The target was a PD(D/E)XK endonuclease domain-containing protein from Bacillaceae. The site was a surface made mostly of helices and loops, with a hydrophobic patch, accessible backbone groups and several acidic side chains.

Target sequence: MNRYNQFDAVKKVCEILKDCGFEVARVSNPNAESDITITFNDKKANVLVRHLEKDHAYKNSPRTYKIYKVEAFDTYEERNNGLKSIDFVIGYNFNDDCFACIPINEYKDKRSTVIHEKEDTRHEYYNSFIALEEFI

The starting minibinder, 70 residues long: MNEEKVEEVVKNAKKMSAEEFDKAKLAVIEFYVDKKDEENALKYFNKLFVEAKRKGIDLKKVKEVLDKVR

A model of the two together, with the target as the first chain:
Amino acid sequence: MNRYNQFDAVKKVCEILKDCGFEVARVSNPNAESDITITFNDKKANVLVRHLEKDHAYKNSPRTYKIYKVEAFDTYEERNNGLKSIDFVIGYNFNDDCFACIPINEYKDKRSTVIHEKEDTRHEYYNSFIALEEFI
Amino acid sequence: MNEEKVEEVVKNAKKMSAEEFDKAKLAVIEFYVDKKDEENALKYFNKLFVEAKRKGIDLKKVKEVLDKVR
Repeated sequence: MNRYNQFDAVKKVCEILKDCGFEVARVSNPNAESDITITFNDKKANVLVRHLEKDHAYKNSPRTYKIYKVEAFDTYEERNNGLKSIDFVIGYNFNDDCFACIPINEYKDKRSTVIHEKEDTRHEYYNSFIALEEFI
Repeated sequence: MNEEKVEEVVKNAKKMSAEEFDKAKLAVIEFYVDKKDEENALKYFNKLFVEAKRKGIDLKKVKEVLDKVR
């Protein structure tokens, strides 16, 4: 189930990026750590695609907006390798049809990160490619 | 500005001069911000982002406008 959903998420994120005018290619090497490359003016960014998951730990939150998380790495070792080779993490949520685009530095001290739909925690990454501005 | 003109800006972005596109892009984002439509303001910011960067357009002003609904 998770691997099947991962392939669908990569495909969807590629479609979104292409629709916004990005040059994007899926990574076919099974040993590569990234899922997508984005190219602009001969620069390449390595992108990890994950699920943007509704954060069930906040199910009874008094907030009226949604809270998500993106679990990018299963282990500390994977995170450390990812910090060296990945530039961005993009999470996609099929139920809500939304995404988050997160610079890799948000993972320097954690394996997953929380994204708020509105105000507060990292909301600037919600449904926005603003994190890519310094790259392109 | 109306929704039909928004889609014309998206369709014709590549053909527009930097000066024309800068003004049109700002007008698109202001249109949705004035309606308090965060979803479409973000959607069209994303759809116009790459061409703005390709044309060398400074995004500071449009980001300030977008922040009014974020």

At the start, the binder's third helix made most of the contacts. Its F45, F49 and V50 covered the patch around target F22, I130 and I136, while N46 hydrogen-bonded to the target backbone. Binder E38, K47 and K63 formed salt bridges with target K118, D19 and E133, respectively.

A script chose the mutations, building each candidate on the running best. All structures and outcomes here were computed predictions, and none was confirmed by experiment.

## Candidate 1: F49L

The F49L form of the binder was predicted to grip the target far more tightly than the starting design. In helix 3, F49 had rested against target F22, L132, E133 and I136. Leucine settled against F129 and E133, and binder K53 gained a salt bridge to E133. My reading is that the smaller, still hydrophobic side chain let the helix seat better. F49L was carried forward.

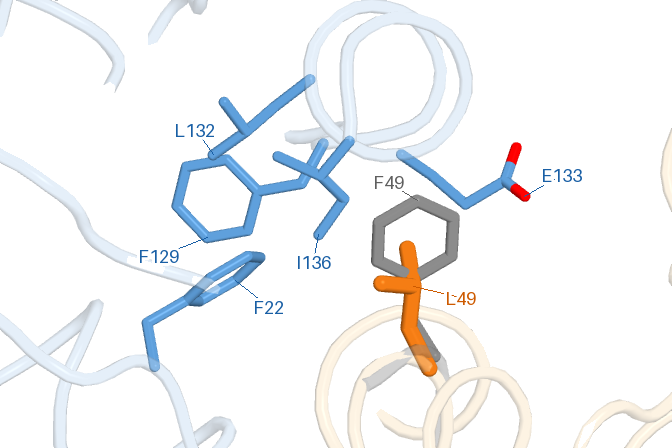
F49L, with the old side chain in gray, the new one in orange, and target F22, F129, L132, E133 and I136 in blue. These views use one predicted model apiece and draw its polar contacts as dashes; the text goes by what most predictions agree on, which may be fewer bonds.

## Candidate 2: E39Q

The modelled interaction between the target and the E39Q variant suffered. This removed a negative charge from helix 3, but neither glutamate nor glutamine kept up a contact with the target, so the contacts did not explain the loss. The running best stood.

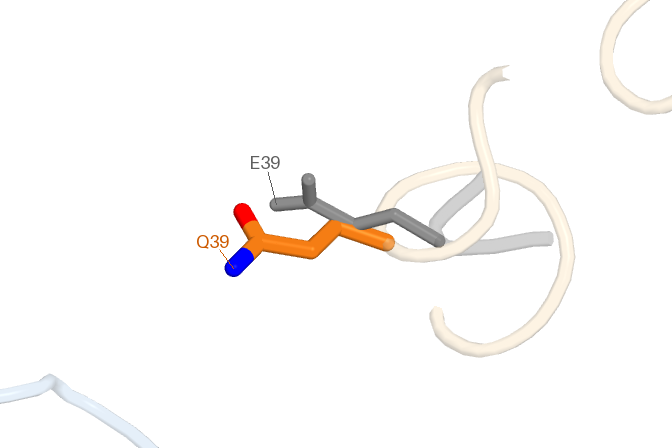
E39Q, with no target residue near enough to be drawn.

## Candidate 3: S17T

After S17T, the binder was expected to hold on to the target about as tightly as the running best did. This loop position had no lasting target contact before or after, which fitted an extra methyl group making little difference. The mutation was not kept.

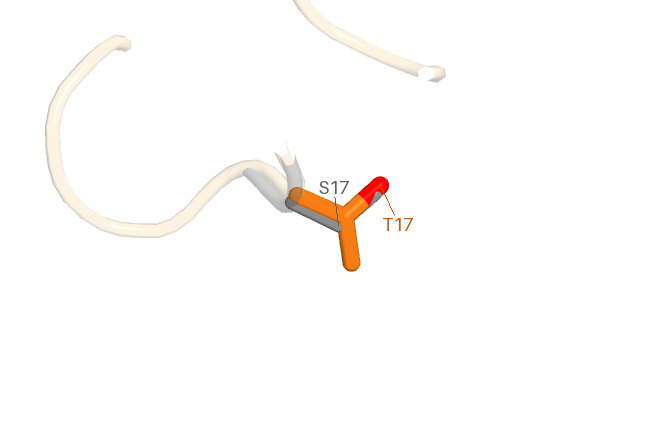
S17T, with no target residue within drawing range.

## Candidate 4: L49F+V50F+L59I

Judged against the running best, L49F+V50F+L59I conferred greatly diminished predicted binding. Beforehand, binder L49 lay against target F129 and E133, V50 against target G21, F22 and F40, and the loop residue L59 against target E133. The variant could not be placed reliably on the target, so there were no new contacts to read. Adjacent phenylalanines may have crowded the interface, but no single mutation could be blamed. The set was dropped.

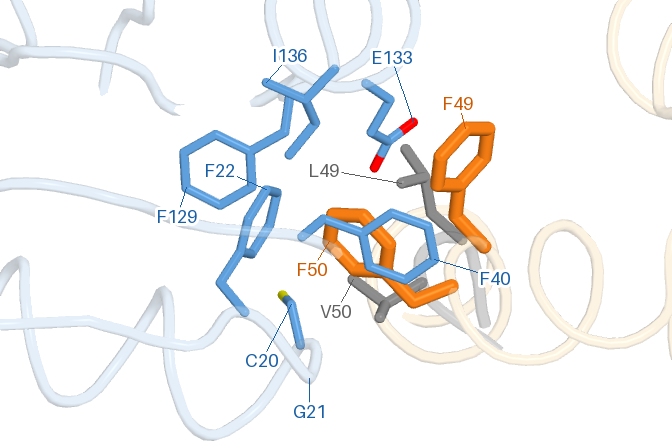
L49F and V50F, with target C20, G21, F22, F40, F129, E133 and I136.

## Candidate 5: K47N

I'd call K47N a loser for predicted binding. In helix 3, K47 had formed a salt bridge with target D19, whereas the shorter, neutral asparagine only grazed D19 and C20. Losing the charge pair was the likely cost, and lysine stayed.

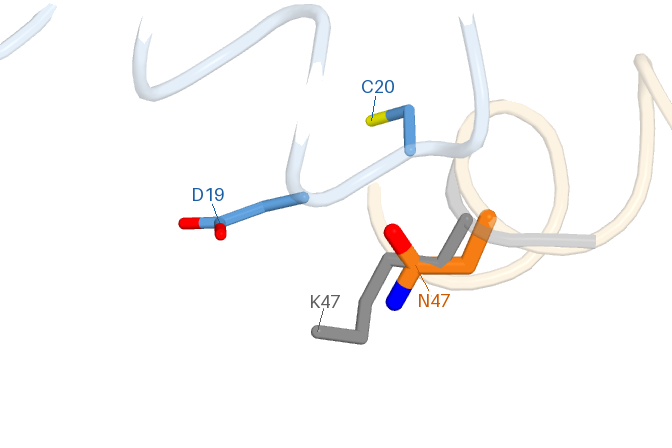
K47N beside target D19 and C20.

## Candidate 6: K15S+D67A

The K15S+D67A form was computed to grip the target more tightly. Binder positions 15, in helix 1, and 67, in helix 4, made no persistent target contact in either form, leaving the gain unexplained by contacts. Alanine generally suits a helix better than aspartate and may have steadied helix 4, but neither mutation was tried alone. Both joined the running best.

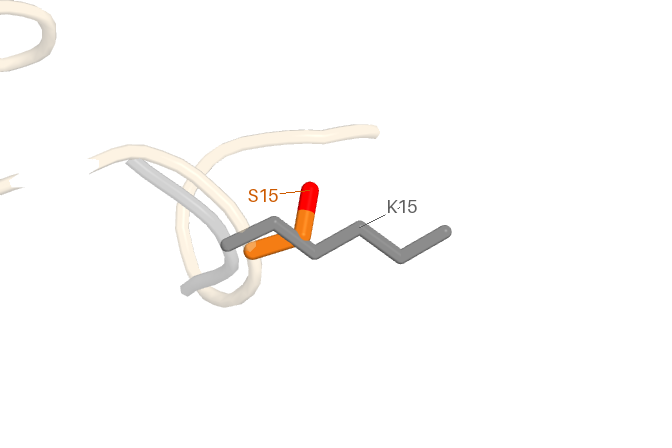
K15S, with no target residue close enough to show.

## Candidate 7: K63E+L66F

The predicted interaction with the K63E+L66F variant suffered badly. In helix 4, K63 had formed salt bridges with target E133 and E134, and glutamate instead put a negative charge near E133. Binder L66 had brushed target I130, while phenylalanine found no stable contact.

Elsewhere, binder K47 lost its bridge to target D19, and binder R54 and R70 lost hydrogen bonds to the backbone of target G21 and E124, respectively. Charge repulsion was a plausible cause, though its effect could not be separated from that of L66F. Neither was kept.

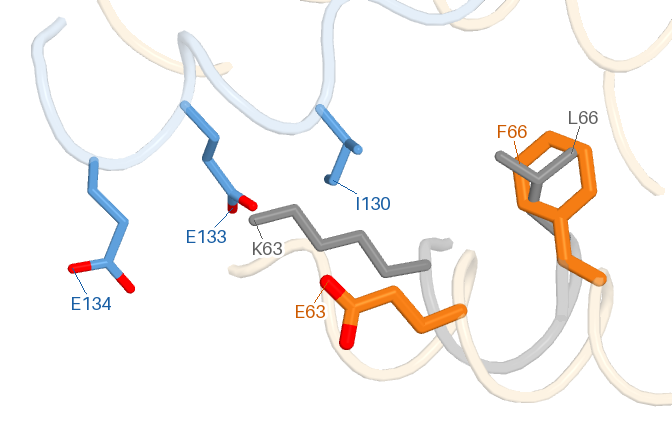
K63E+L66F, with target I130, E133 and E134.

## Candidate 8: Y44F

After Y44F, the modelled hold on the target was about as tight as that of the running best. This helix 3 residue made no sustained target contact with or without its hydroxyl. Binder K63 gained packing against target I130, while binder K53 and R54 lost hydrogen bonds to the backbone of target E133 and G21. These shifts apparently added up to little, and the running best was unchanged.

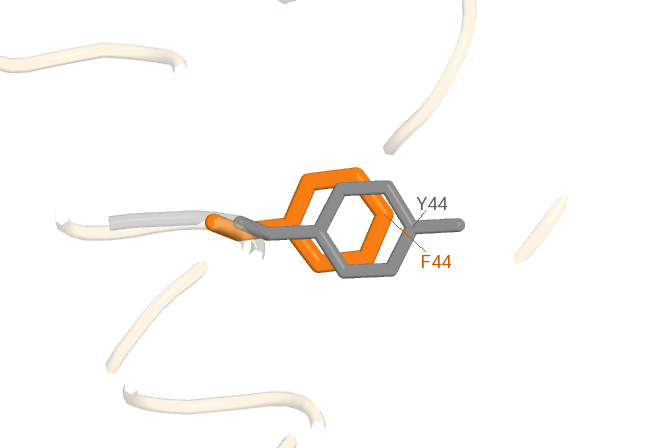
Y44F, with no target residue near enough to appear.

## Candidate 9: D22E+A27E

Judged against the running best, D22E+A27E diminished computed binding. Neither helix 2 position engaged the target steadily before or after, yet the interface shifted. Binder L49 traded target E133 for I136, and K63 picked up target I130. Binder K53 lost its packing against target F40 and its salt bridge to E133. That suggested an indirect effect on how helix 3 sat, by a route the contacts did not reveal. The pair was discarded.

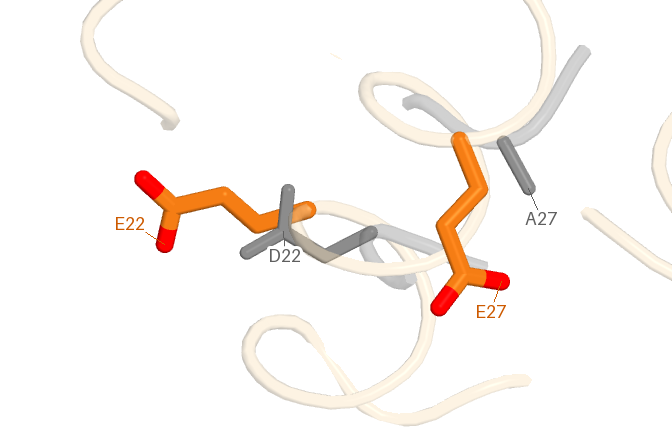
D22E+A27E, with no target residue in drawing range.

## Candidate 10: S17T+E39Q+Y44F

I'd call S17T+E39Q+Y44F a winner for predicted binding. Binder positions 17 and 44 still had no regular target contact. Where E39 had lacked a partner, Q39 now hydrogen-bonded to target N127, and nearby binder L42 came to rest against target S128.

Individually, S17T and Y44F had been neutral and E39Q had hurt, although S17T and E39Q were tried before K15S+D67A was in place. The new hydrogen bond may have helped, but the benefit seemed to depend on the combination or the changed background. All three were carried forward.

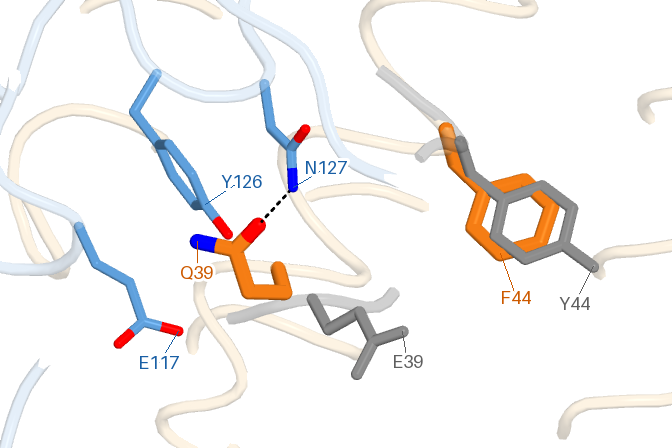
E39Q and Y44F, with target E117, Y126 and N127.

## Candidate 11: L42M+K53I

The L42M+K53I form was predicted to grip the target far less tightly. Both mutations were in helix 3. Methionine kept leucine's contact with target S128, and isoleucine kept lysine's packing against target F40, E133 and I136. However, the salt bridge and backbone hydrogen bond to E133 disappeared.

Binder Q39 also let go of target N127, and L49 of target F22 and E133, although binder K47 and V50 gained some packing. I suspect packing alone could not replace lysine's charged tip, but L42M may have contributed. Both were dropped.

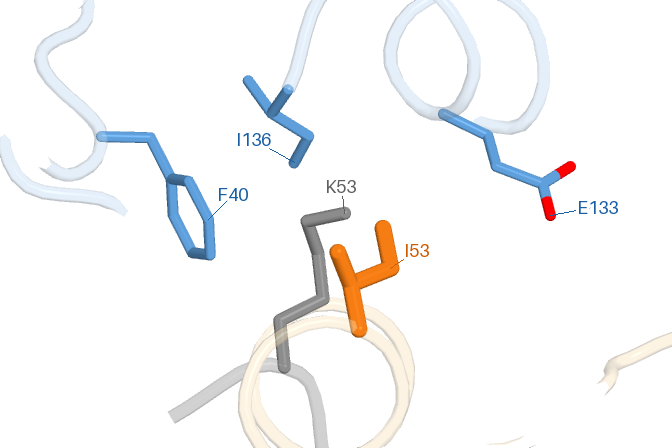
K53I, with target F40, E133 and I136.

## Candidate 12: V50S

After V50S, the binder was expected to hold on much more loosely than the running best. In helix 3, V50 had sat against target G21 and F22. Serine preserved those contacts and added hydrogen bonds to the backbone of C20 and G21. Binder R70 gained target H123, and L42 lost target S128. A hydroxyl must shed water to enter an interface, so the new bonds probably failed to repay that cost and the loss of valine's hydrophobic surface. Valine stayed.

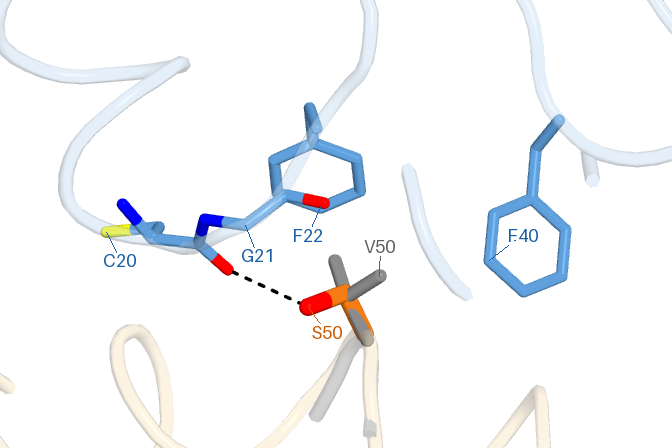
V50S, with target C20, G21, F22 and F40.

## Candidate 13: V50Y

Judged against the running best, V50Y conferred weaker modelled binding. Tyrosine retained valine's contacts with target G21 and F22 and also reached F40. However, binder Q39, L42 and K63 lost their links to target N127, S128 and E134, respectively. The large ring may have nudged the binder out of position while still covering the hydrophobic patch, which would fit a milder loss than with serine. It was not kept.

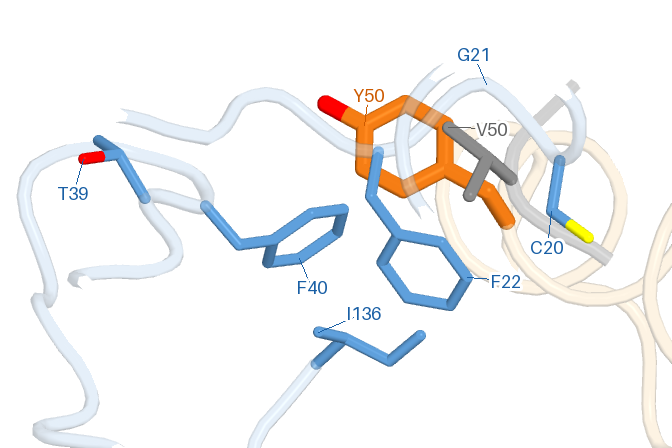
V50Y, with target C20, G21, F22, T39, F40 and I136.

## Candidate 14: L59F

I'd call L59F a heavy loser for predicted binding. In the loop between helices 3 and 4, leucine and phenylalanine both leaned on target E133. Binder R70 gained target H123, and L42 lost target S128. These modest changes did not account for so large a drop, though a rigid ring may have fitted poorly where binder L49, K53 and K63 also converged. Leucine stayed.

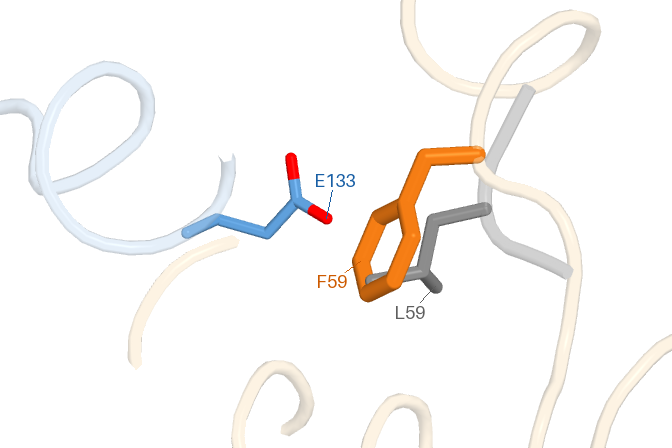
L59F beside target E133.

## Candidate 15: N46S

The N46S form was computed to grip the target far less tightly. From helix 3, N46 had hydrogen-bonded to the backbone of target N127 and F129. Serine kept the bond and packing with F129 but lost N127. Binder Q39 also lost N127, K63 lost its bridge to target E134, and L49 moved from target F22 to I136. Asparagine's longer amide can donate and accept through separate atoms, so it probably anchored this target loop as serine could not. The mutation was rejected.

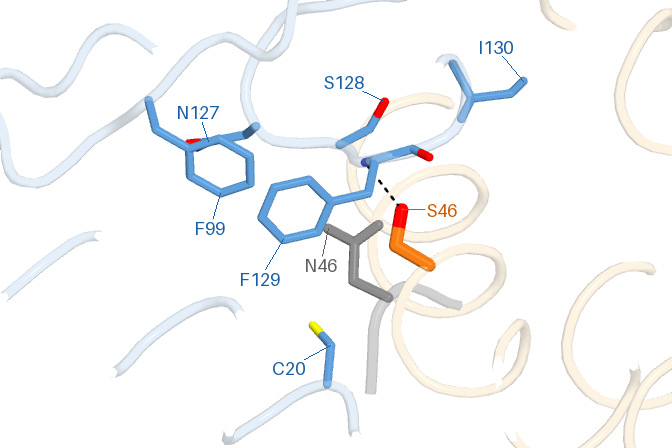
N46S, with target C20, F99, N127, S128, F129 and I130.

## Candidate 16: K47L

The predicted interaction between the target and the K47L variant suffered. Leucine replaced the salt bridge to target D19 with packing against D19 and C20. Binder V50 gained target C20 and F40, while L42 lost target S128. With both a polar and a hydrophobic replacement falling short, the positive charge looked like the useful feature, and K47 remained.

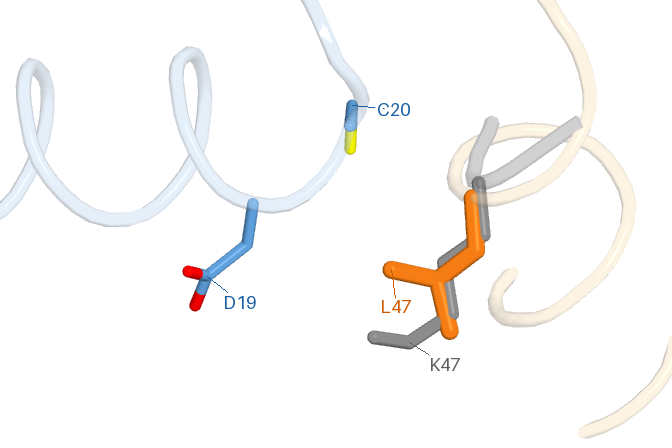
K47L beside target D19 and C20.

## Candidate 17: E38L

After E38L, the binder was predicted to hold on far more loosely than the running best. By this stage E38, in helix 3, only skimmed target K118, and leucine made similarly faint contact with E117 and K118. Binder R70 gained target H123, and L42 again lost target S128. The contacts explained little, but glutamate may have offered longer-range attraction to K118 or suited a watery edge better. E38L was not kept.

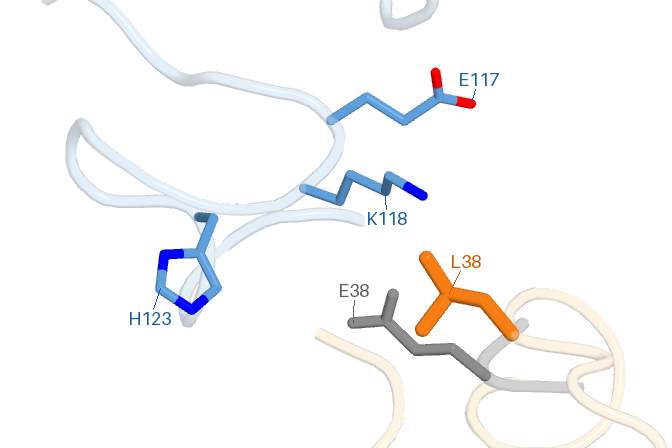
E38L, with target E117, K118 and H123.

## The overall best design

Candidate 10 was the overall best, carrying K15S+S17T+E39Q+Y44F+F49L+D67A. Its predicted binding was far better than that of the start, and its interface was modelled with confidence.

Final sequence: MNEEKVEEVVKNAKSMTAEEFDKAKLAVIEFYVDKKDEQNALKFFNKLLVEAKRKGIDLKKVKEVLAKVR

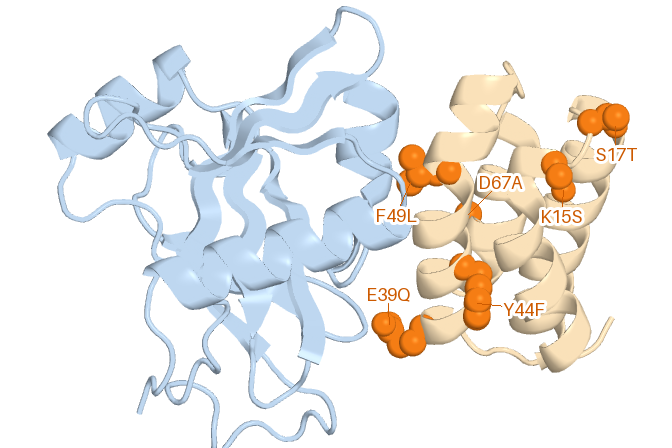
The whole final complex, with the target in pale blue, the binder in pale orange and the side chains that differ from the start as orange spheres.

## What this target wanted from a binder

The predictions favored a helix presenting moderately sized hydrophobic side chains, L49 and V50, to the patch around target F22. Leucine beat phenylalanine at binder position 49, and valine beat both serine and tyrosine at 50. Beside them, the models preferred asparagine at 46 to engage the backbone of target N127 and F129, and leucine at loop position 59. Binder F45 against target I130, and R70 against the backbone of target H123 and E124, also belonged to the interface but were never varied.

Around that center, the predictions favored positive charges facing the target's acids: binder K47 for D19, K53 for E133, and K63 for E133 and E134. The evidence was cleanest for K47, since the others were only changed alongside a second mutation. Glutamate was preferred to leucine at binder position 38, and glutamine at 39 was favored only in combination.

Going by these predictions, I would avoid aromatic bulk at binder positions 49, 50 and 59, serine at 46 or 50, and removing or reversing the charges around the rim.